Engineer: A tryptophan on a helix marks the site on our target, a polyketide cyclase/dehydrase/lipid transport protein from Promicromonospora. The binder is a nanobody, and numbering runs sequentially along each chain, with no antibody scheme.

Target sequence: MFVLESVWRPAAPTAQVWSVLADPRFTWPDWWPGLTAGAIHGVVGPDGLAAPGTWTQLRVRSPLGYALRFRLDLTETTAPSDGVPGRARMDVTGDLEGRADVTVSDGAPSSAEVRLLWQVTPRPPWFRAAATLAPAPLAWAHSHVMRAGERGLTAHLSPAPPA

Starting nanobody: QVQLVETGGGLVQPGGSLRLSCAASGFTFNNAPMGWARQVPGKGLEWVSYIINGSFTVYQSSVKGRFTISRDNAKSTVYLQMNSLKPEDTAVYYCARDYDDDDDFDFDPSLVYWGQGTQVTVSS

Computed backbone of the complex, before any changes:
Amino acid sequence: MFVLESVWRPAAPTAQVWSVLADPRFTWPDWWPGLTAGAIHGVVGPDGLAAPGTWTQLRVRSPLGYALRFRLDLTETTAPSDGVPGRARMDVTGDLEGRADVTVSDGAPSSAEVRLLWQVTPRPPWFRAAATLAPAPLAWAHSHVMRAGERGLTAHLSPAPPA
Amino acid sequence: QVQLVETGGGLVQPGGSLRLSCAASGFTFNNAPMGWARQVPGKGLEWVSYIINGSFTVYQSSVKGRFTISRDNAKSTVYLQMNSLKPEDTAVYYCARDYDDDDDFDFDPSLVYWGQGTQVTVSS
Repeated sequence: MFVLESVWRPAAPTAQVWSVLADPRFTWPDWWPGLTAGAIHGVVGPDGLAAPGTWTQLRVRSPLGYALRFRLDLTETTAPSDGVPGRARMDVTGDLEGRADVTVSDGAPSSAEVRLLWQVTPRPPWFRAAATLAPAPLAWAHSHVMRAGERGLTAHLSPAPPA
Repeated sequence: QVQLVETGGGLVQPGGSLRLSCAASGFTFNNAPMGWARQVPGKGLEWVSYIINGSFTVYQSSVKGRFTISRDNAKSTVYLQMNSLKPEDTAVYYCARDYDDDDDFDFDPSLVYWGQGTQVTVSS
């Protein structure tokens, strides 16, 4: 099992970051290089954001030249409020099996902290073998994908440049 | 449909060499991760070597330094060069590939496409 944690620090307020991540239309491929989505089933909660029962199919292209396909099912979500972090939990099924946890909390002024925790086991036999034989390159590939996500989200949340 | 055809097995003396080939068809080869596994008599299936994109390779510790995996994308072929062969390398060797179709999310992620296998026998 891989336990992989990433911390992103986008220069945007917690609520704005949360609204992008929890968009029921699942807009992650718009700003996260190497991600494409298959079917999307958005459930809209009372706050207009994704609610439990939301799921999406994802394809993630690895810098090592393979692609992983998996489904995320949103099972728990609590929007951020009054200094309390936003939290979401997703079940992961497909080429990866396990769960993903996202926490969005206040960072520096006008900034947020996004903590992503993946606790997953690869299901394809070749990938399980690669994980045993070469865990460090696979961990590096994960970090590469996650850093690309941080850069993409940060750019997506940035104001338009002056004309 | 995915098709994998192994060739190059045979009988060889200890210390000898063999080169296995796996001709692949029915999928986009250039980005497909490919591997070799072996079925040792009386034991389960074990991975031997894996190649990702031609530059990233992994080997089981028992074969590292003796075996070399490579690919030729123009020929849709993956190779396993086996040098310094030992009796414990005796096995049926299988070429293997995970299914990867950009349009298919209903695919069983545990599904592996296997070739028919090729027998390697290392005997004094």

Analyst: That tryptophan is Trp126, which meets the nanobody's Pro33, Tyr50 and Asp98. Of the binding loops, CDR2 covers a hydrophobic patch around the target's Leu64, Tyr66 and Leu133, while the acidic CDR3 faces its Arg59, Arg69 and Arg123. Every structure and outcome here is computed, with no experiment behind it.

Engineer: Each mutant is compared with the parent sequence, the best design so far. Does Phe107→Leu make a better binder?

Analyst: No, it is predicted to make a worse one. In CDR3, Phe107 rests against the target's Arg69, and the leucine mutant has no reliable placement. Leucine may replace that ring contact poorly in this parent sequence.

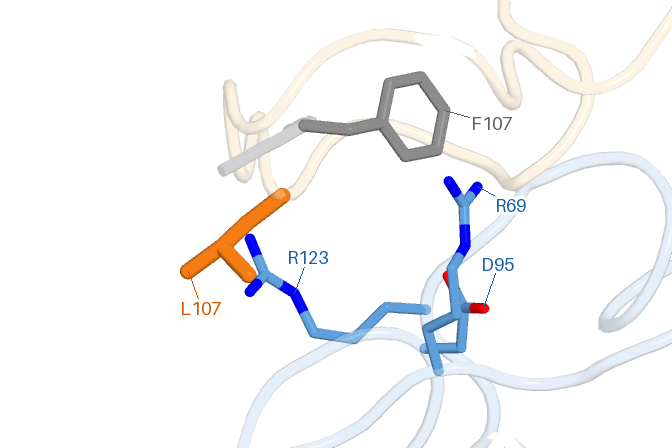
Phe107→Leu overlaid on the parent pose, with the old side chain gray, the new one orange, and target residues Arg69, Asp95 and Arg123 blue. Only one of the repeated predictions is pictured each time, with dashes for its possible hydrogen bonds; only those that persist from model to model count as bonds in the text.

Engineer: The Asp98→Leu mutant and the parent sequence bind about equally. True or false?

Analyst: False; the mutant is predicted to bind worse. Asp98, in CDR3, both touches and hydrogen-bonds to the target's Trp126. A leucine side chain cannot form hydrogen bonds, which may be why the pose becomes uncertain.

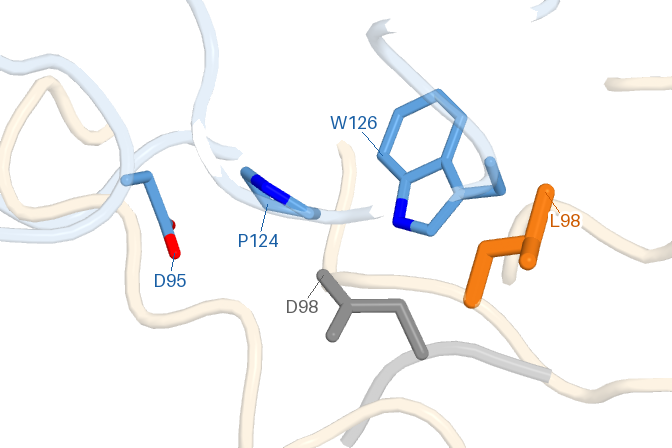
Asp98→Leu overlaid on the parent pose, with target residues Asp95, Pro124 and Trp126.

Engineer: Does Tyr99→Leu/Phe105→Tyr push affinity up or down?

Analyst: Down, in the prediction, and no clear pose emerges. Within CDR3, Tyr99 has no steady partner, but Phe105 lies across the target's strands at Gly38, Gln57, Leu58, Arg59 and Arg69. An added hydroxyl could fit badly there, though this pair cannot assign blame.

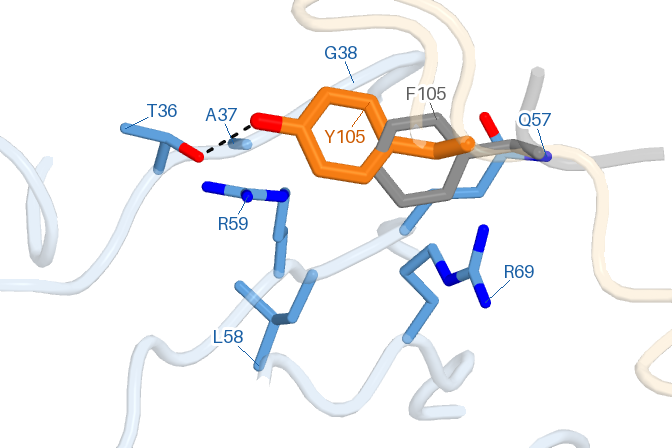
Phe105→Tyr with target residues including Gly38, Gln57, Arg59 and Arg69.

Engineer: Does Asp98→Tyr give the target a stronger partner?

Analyst: No, a weaker one is expected. Aspartate's contact with the target's Trp126 gives way to an unsettled complex. Tyrosine can hydrogen-bond, so its bulk or the lost charge may be the trouble.

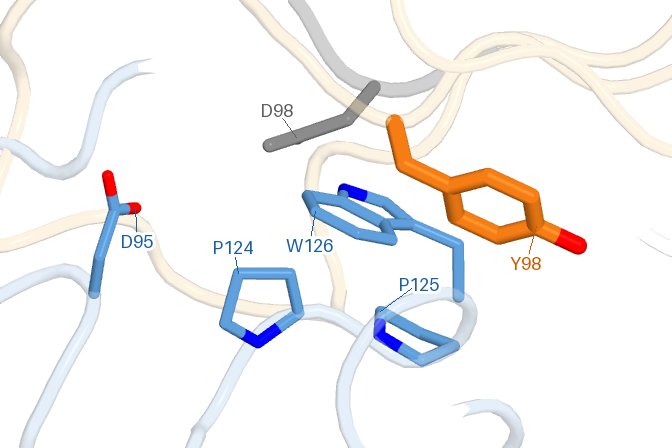
Asp98→Tyr overlaid on the parent pose, with target residues Asp95, Pro124, Pro125 and Trp126.

Engineer: How does Pro33→Leu/Phe105→Trp compare with the parent sequence?

Analyst: Its predicted affinity falls short, and its placement is doubtful. Pro33, in CDR1, sits against the target's Trp126, and Phe105 against the strands. Both replacements are larger, so either might crowd a close fit.

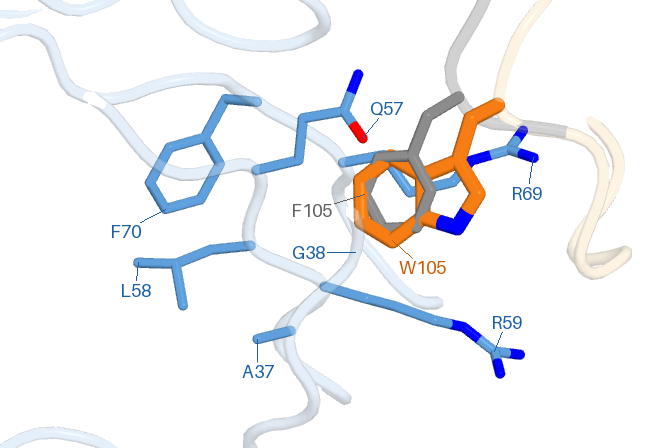
Phe105→Trp with target residues including Gly38, Gln57, Arg59 and Arg69.

Engineer: Does Phe56→Gly/Asp98→Asn improve the binder?

Analyst: No, it is modelled as worse, without a dependable pose. Glycine removes the CDR2 ring that covers the target's Leu64 and Pro137, while asparagine removes the charge beside its Trp126. Either loss could matter.

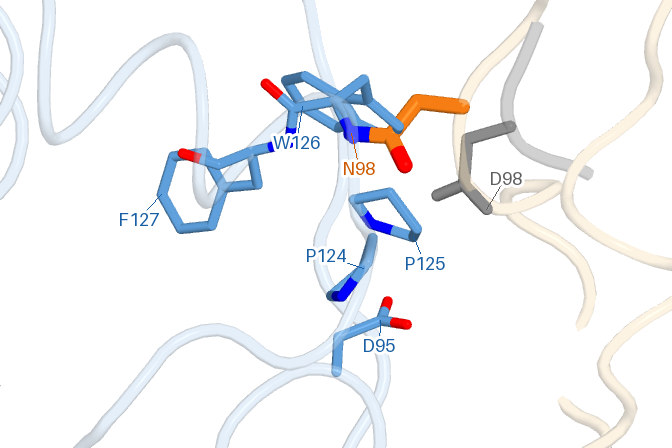
Asp98→Asn overlaid on the parent pose, with target residues including Pro125, Trp126 and Phe127.

Engineer: Ser55→Arg/Asp100→Tyr leaves binding about the same. True or false?

Analyst: False; predicted binding is better, and both mutations enter the parent sequence. Position 55, in CDR2, has no steady contact before or after. In CDR3, Asp100 only grazes the target's Arg69, whereas tyrosine packs against it, as aromatic rings often do with arginine. The binder's Phe56 also gains the target's Tyr66, and Asp98 reaches the target's Pro125 and Trp126 backbone. Neither mutation is tested alone, so the credit stays with the pair.

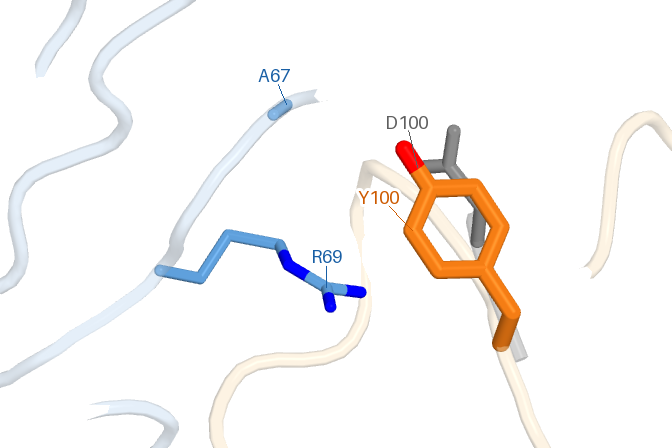
Asp100→Tyr with target residues Ala67 and Arg69.

Engineer: Which way does Tyr50→Leu/Phe105→Gln move affinity?

Analyst: Far down, by prediction, with no trustworthy pose. Tyr50, in CDR2, covers the target's Pro125, Trp126 and Ala129, and the binder's Phe105 covers the strands. Removing both rings plausibly loosens two separate parts of the interface.

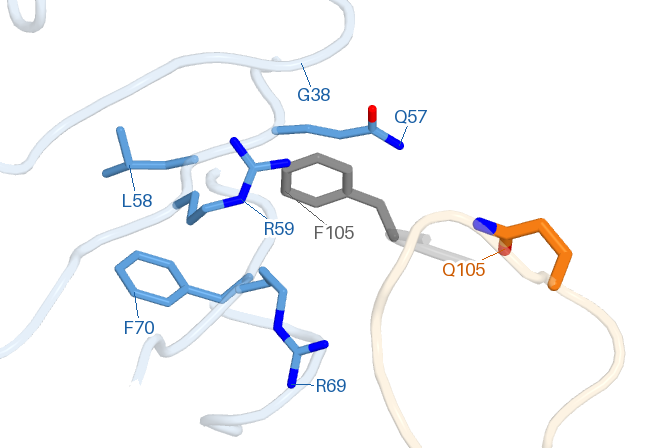
Phe105→Gln overlaid on the parent pose, with target residues including Gln57, Leu58, Arg59 and Arg69.

Engineer: Is Tyr59→Phe/Asp98→Phe a stronger partner for the target?

Analyst: No, it is computed to be much weaker and cannot be placed reliably. The binder's Tyr59, in CDR2, merely brushes the target's Leu133, while Asp98 hydrogen-bonds to the Trp126 backbone. The earlier single mutants make position 98 the likelier cause.

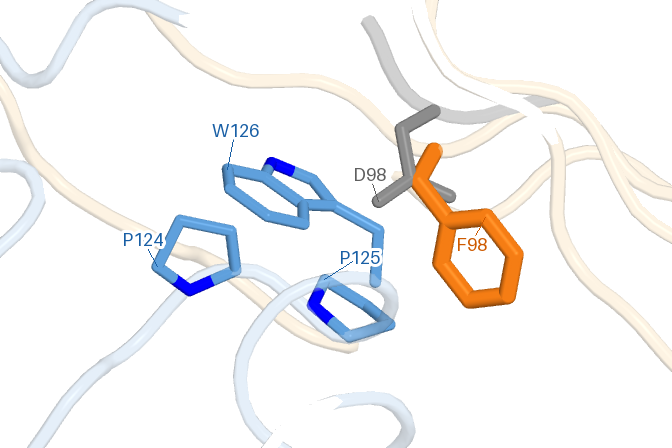
Asp98→Phe overlaid on the parent pose, with target residues Pro124, Pro125 and Trp126.

Engineer: How does Asp102→Gly/Pro109→Leu compare in affinity?

Analyst: It is predicted to fall far short. In CDR3, Asp102 makes a backbone hydrogen bond to the target's Arg59 and a salt bridge with its Arg61, while Pro109 nestles against the target's loop residues Gly94, Asp95, Arg123 and Pro124. The mutant finds no convincing position. It loses a charge, and both mutations could make CDR3 more flexible, but their effects cannot be separated.

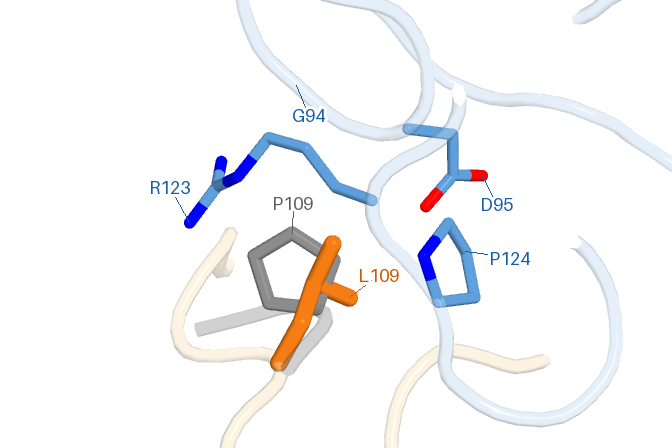
Pro109→Leu with target residues Gly94, Asp95, Arg123 and Pro124.

Engineer: Does Ile52→Leu make the nanobody a better binder?

Analyst: No, a far worse one in the prediction. Ile52, in CDR2, touches both Tyr66 and Trp126 of the target, and with leucine the arrangement is unresolved. The two side chains are equal in size, so the position of the branch probably matters for fitting against these two rings.

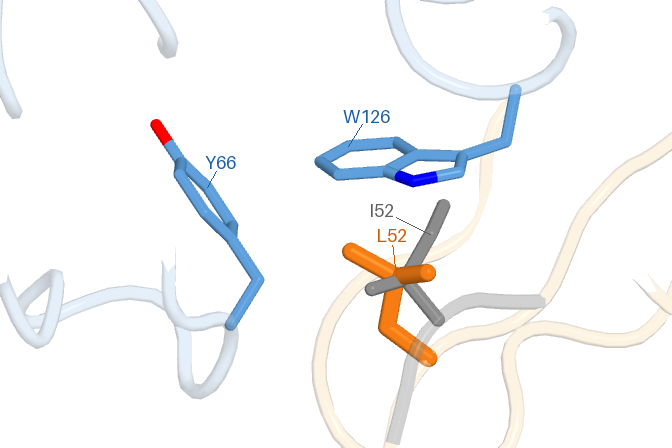
Ile52→Leu with target residues Tyr66 and Trp126.

Engineer: With Phe105→Tyr alone, the mutant binds about as well as the parent sequence. True or false?

Analyst: False; it is expected to bind far worse. Phenylalanine lies over the target's Gly38, Gln57, Leu58, Arg59 and Arg69, and the tyrosine mutant has no settled pose. The only difference is a hydroxyl, which suggests that this spot lacks either the room or a hydrogen-bond partner for it.

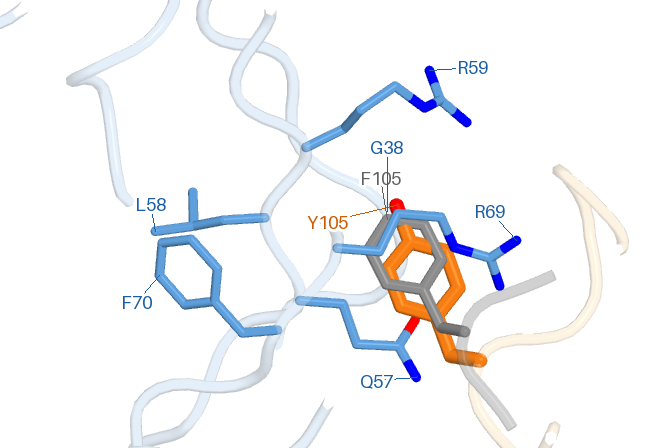
Phe105→Tyr with target residues Gly38, Gln57, Leu58, Arg59, Arg69 and Phe70.

Engineer: Does Asp104→Ser send affinity up or down?

Analyst: Sharply down, as modelled. Asp104, in CDR3, has only a glancing contact with the target's Arg69, yet serine leaves the placement in doubt. The contacts do not explain so large a loss. The aspartate may shape the loop or supply negative charge near the target's arginines.

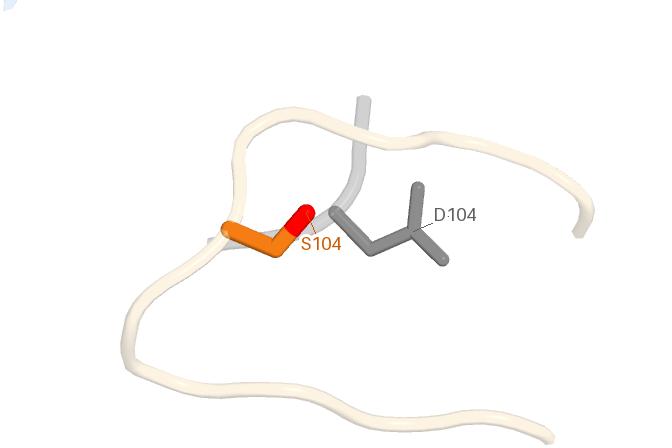
Asp104→Ser, with no target residue close enough to be drawn.

Engineer: Would Pro33→Trp give the target a stronger partner?

Analyst: No, a much weaker one is predicted. The compact proline fits against the target's Trp126, while the tryptophan mutant yields no reliable complex. A large ring probably has too little room here, and CDR1 may also miss the proline's rigidity.

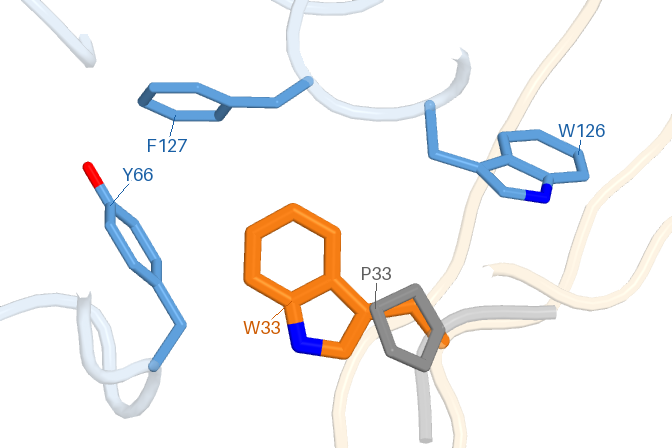
Pro33→Trp with target residues Tyr66, Trp126 and Phe127.

Engineer: How does Asn53→Thr/Asp102→Glu measure up to the parent sequence?

Analyst: It outperforms it in predicted affinity, and both mutations are carried forward. In CDR2, threonine keeps asparagine's hydrogen bond to the backbone of the target's Leu64 and adds contact with its Gly65 and Tyr66. In CDR3, glutamate keeps the backbone hydrogen bond to the target's Arg59 and the salt bridge with its Arg61, and the longer side chain also reaches its Ala67. Each preserves the polar contacts while adding packing, so either or both may be responsible.

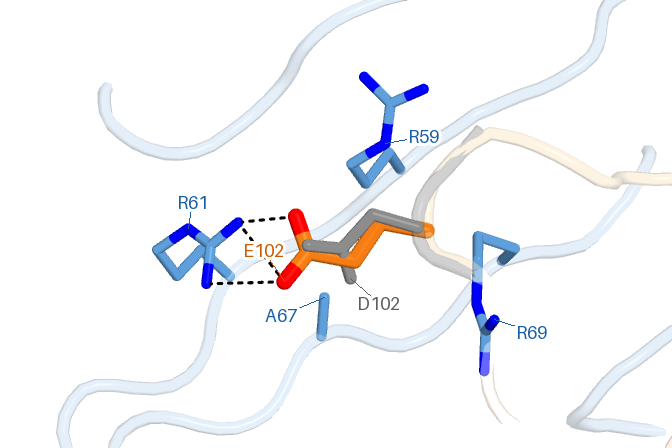
Asp102→Glu with target residues Arg59, Arg61, Ala67 and Arg69.

Engineer: Does Phe107→Thr make a better binder?

Analyst: Yes, by prediction it does, and it joins the parent sequence. By now Phe107 has no lasting contact with the target, and neither does threonine. The one gain is elsewhere, between the binder's Arg55 and the target's Leu64, so the local contacts do not explain the result. When leucine fares worse here, the ring it replaces still rests on the target's Arg69. With that contact gone, a small polar residue may suit the loop better than an idle hydrophobic one.

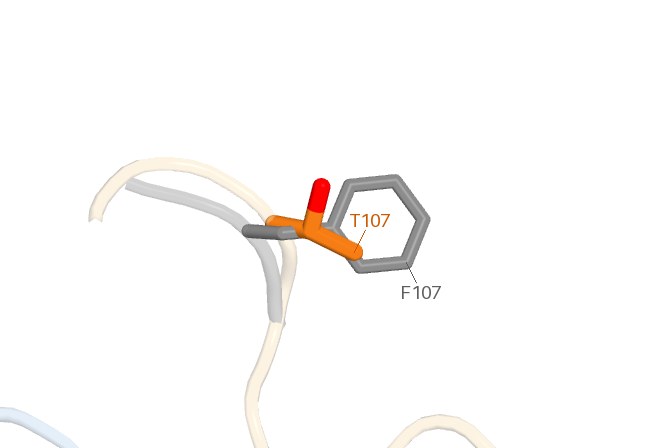
Phe107→Thr, with no target residue near enough to be shown.

Engineer: Val58→Ile/Pro109→Gly and the parent sequence bind about equally. True or false?

Analyst: False; the mutant is computed to bind far worse, and its pose is unclear. Val58, in CDR2, meets the target's Ala130, Leu133 and Ala134, where an extra carbon might not fit. Glycine removes the proline ring that sits on the target's Gly94, Asp95 and Arg123. Both mutants that replace Pro109 fare badly, but each carries a second mutation.

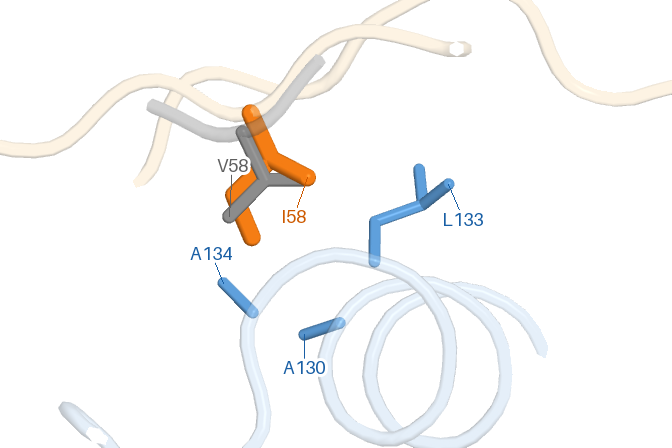
Val58→Ile with target residues Ala130, Leu133 and Ala134.

Engineer: Does Asp108→Gln raise or lower affinity?

Analyst: It lowers predicted affinity greatly. Asp108, in CDR3, forms a salt bridge with the target's Arg123, and neutral glutamine finds no steady partner. Other contacts shift as well. The binder's Phe105 and Thr107 pick up the target's Ala37 and Arg69, while the binder's Tyr50, Arg55 and Phe56 lose the target's Pro125, Leu64 and Ala130, respectively. The salt bridge seems to help seat the whole nanobody.

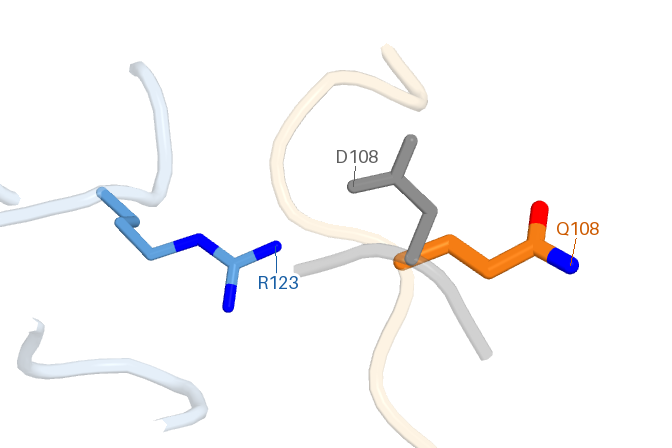
Asp108→Gln with target residue Arg123.

Engineer: Which design comes out best overall?

Analyst: The one carrying Asn53→Thr/Ser55→Arg/Asp100→Tyr/Asp102→Glu/Phe107→Thr. It is predicted to bind far better than the starting nanobody, and its interface is modelled with confidence. In this complex, the binder's Arg55 hydrogen-bonds to the backbone of the target's Pro63, and the binder's Tyr100 bonds to the backbone of the target's Ala67 instead of resting on Arg69.

Final nanobody: QVQLVETGGGLVQPGGSLRLSCAASGFTFNNAPMGWARQVPGKGLEWVSYIITGRFTVYQSSVKGRFTISRDNAKSTVYLQMNSLKPEDTAVYYCARDYYDEDDFDTDPSLVYWGQGTQVTVSS

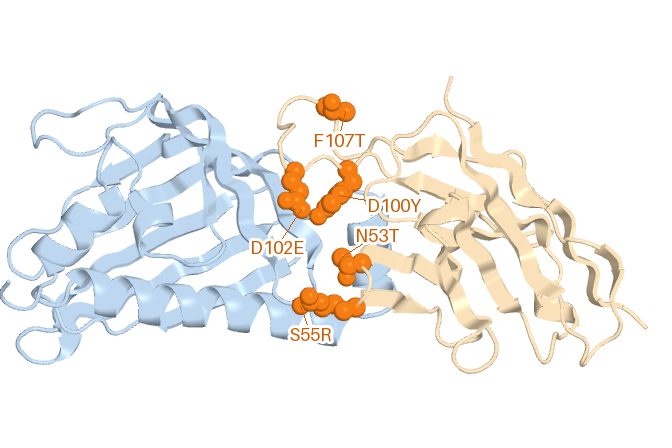
The whole final complex, with the target pale blue, the binder pale orange, and side chains that differ from the start as orange spheres.

Engineer: So what does this target want from a binder?

Analyst: The predictions favor a close fit around its Trp126, supplied by the binder's Pro33, Tyr50, Ile52 and a small acidic Asp98. On the neighboring hydrophobic patch they favor an aromatic Phe56 and a compact Val58, with Thr53 bonding to the target's loop backbone. Over the target's strands, binder position 105 does best as a plain phenylalanine.

They also favor an acidic CDR3, with Glu102, Asp103 and Asp108 pairing with the target's Arg61, Arg59 and Arg123, respectively. In that loop, Asp104 and Pro109 appear worth keeping, and threonine suits position 107 once the ring there has no partner. The things to avoid are extra bulk at binder positions 33 and 98, loss of charge at 98, 104 or 108, and the assumption that a similar side chain is safe, since Ile52→Leu and Phe105→Tyr each bring a large predicted loss.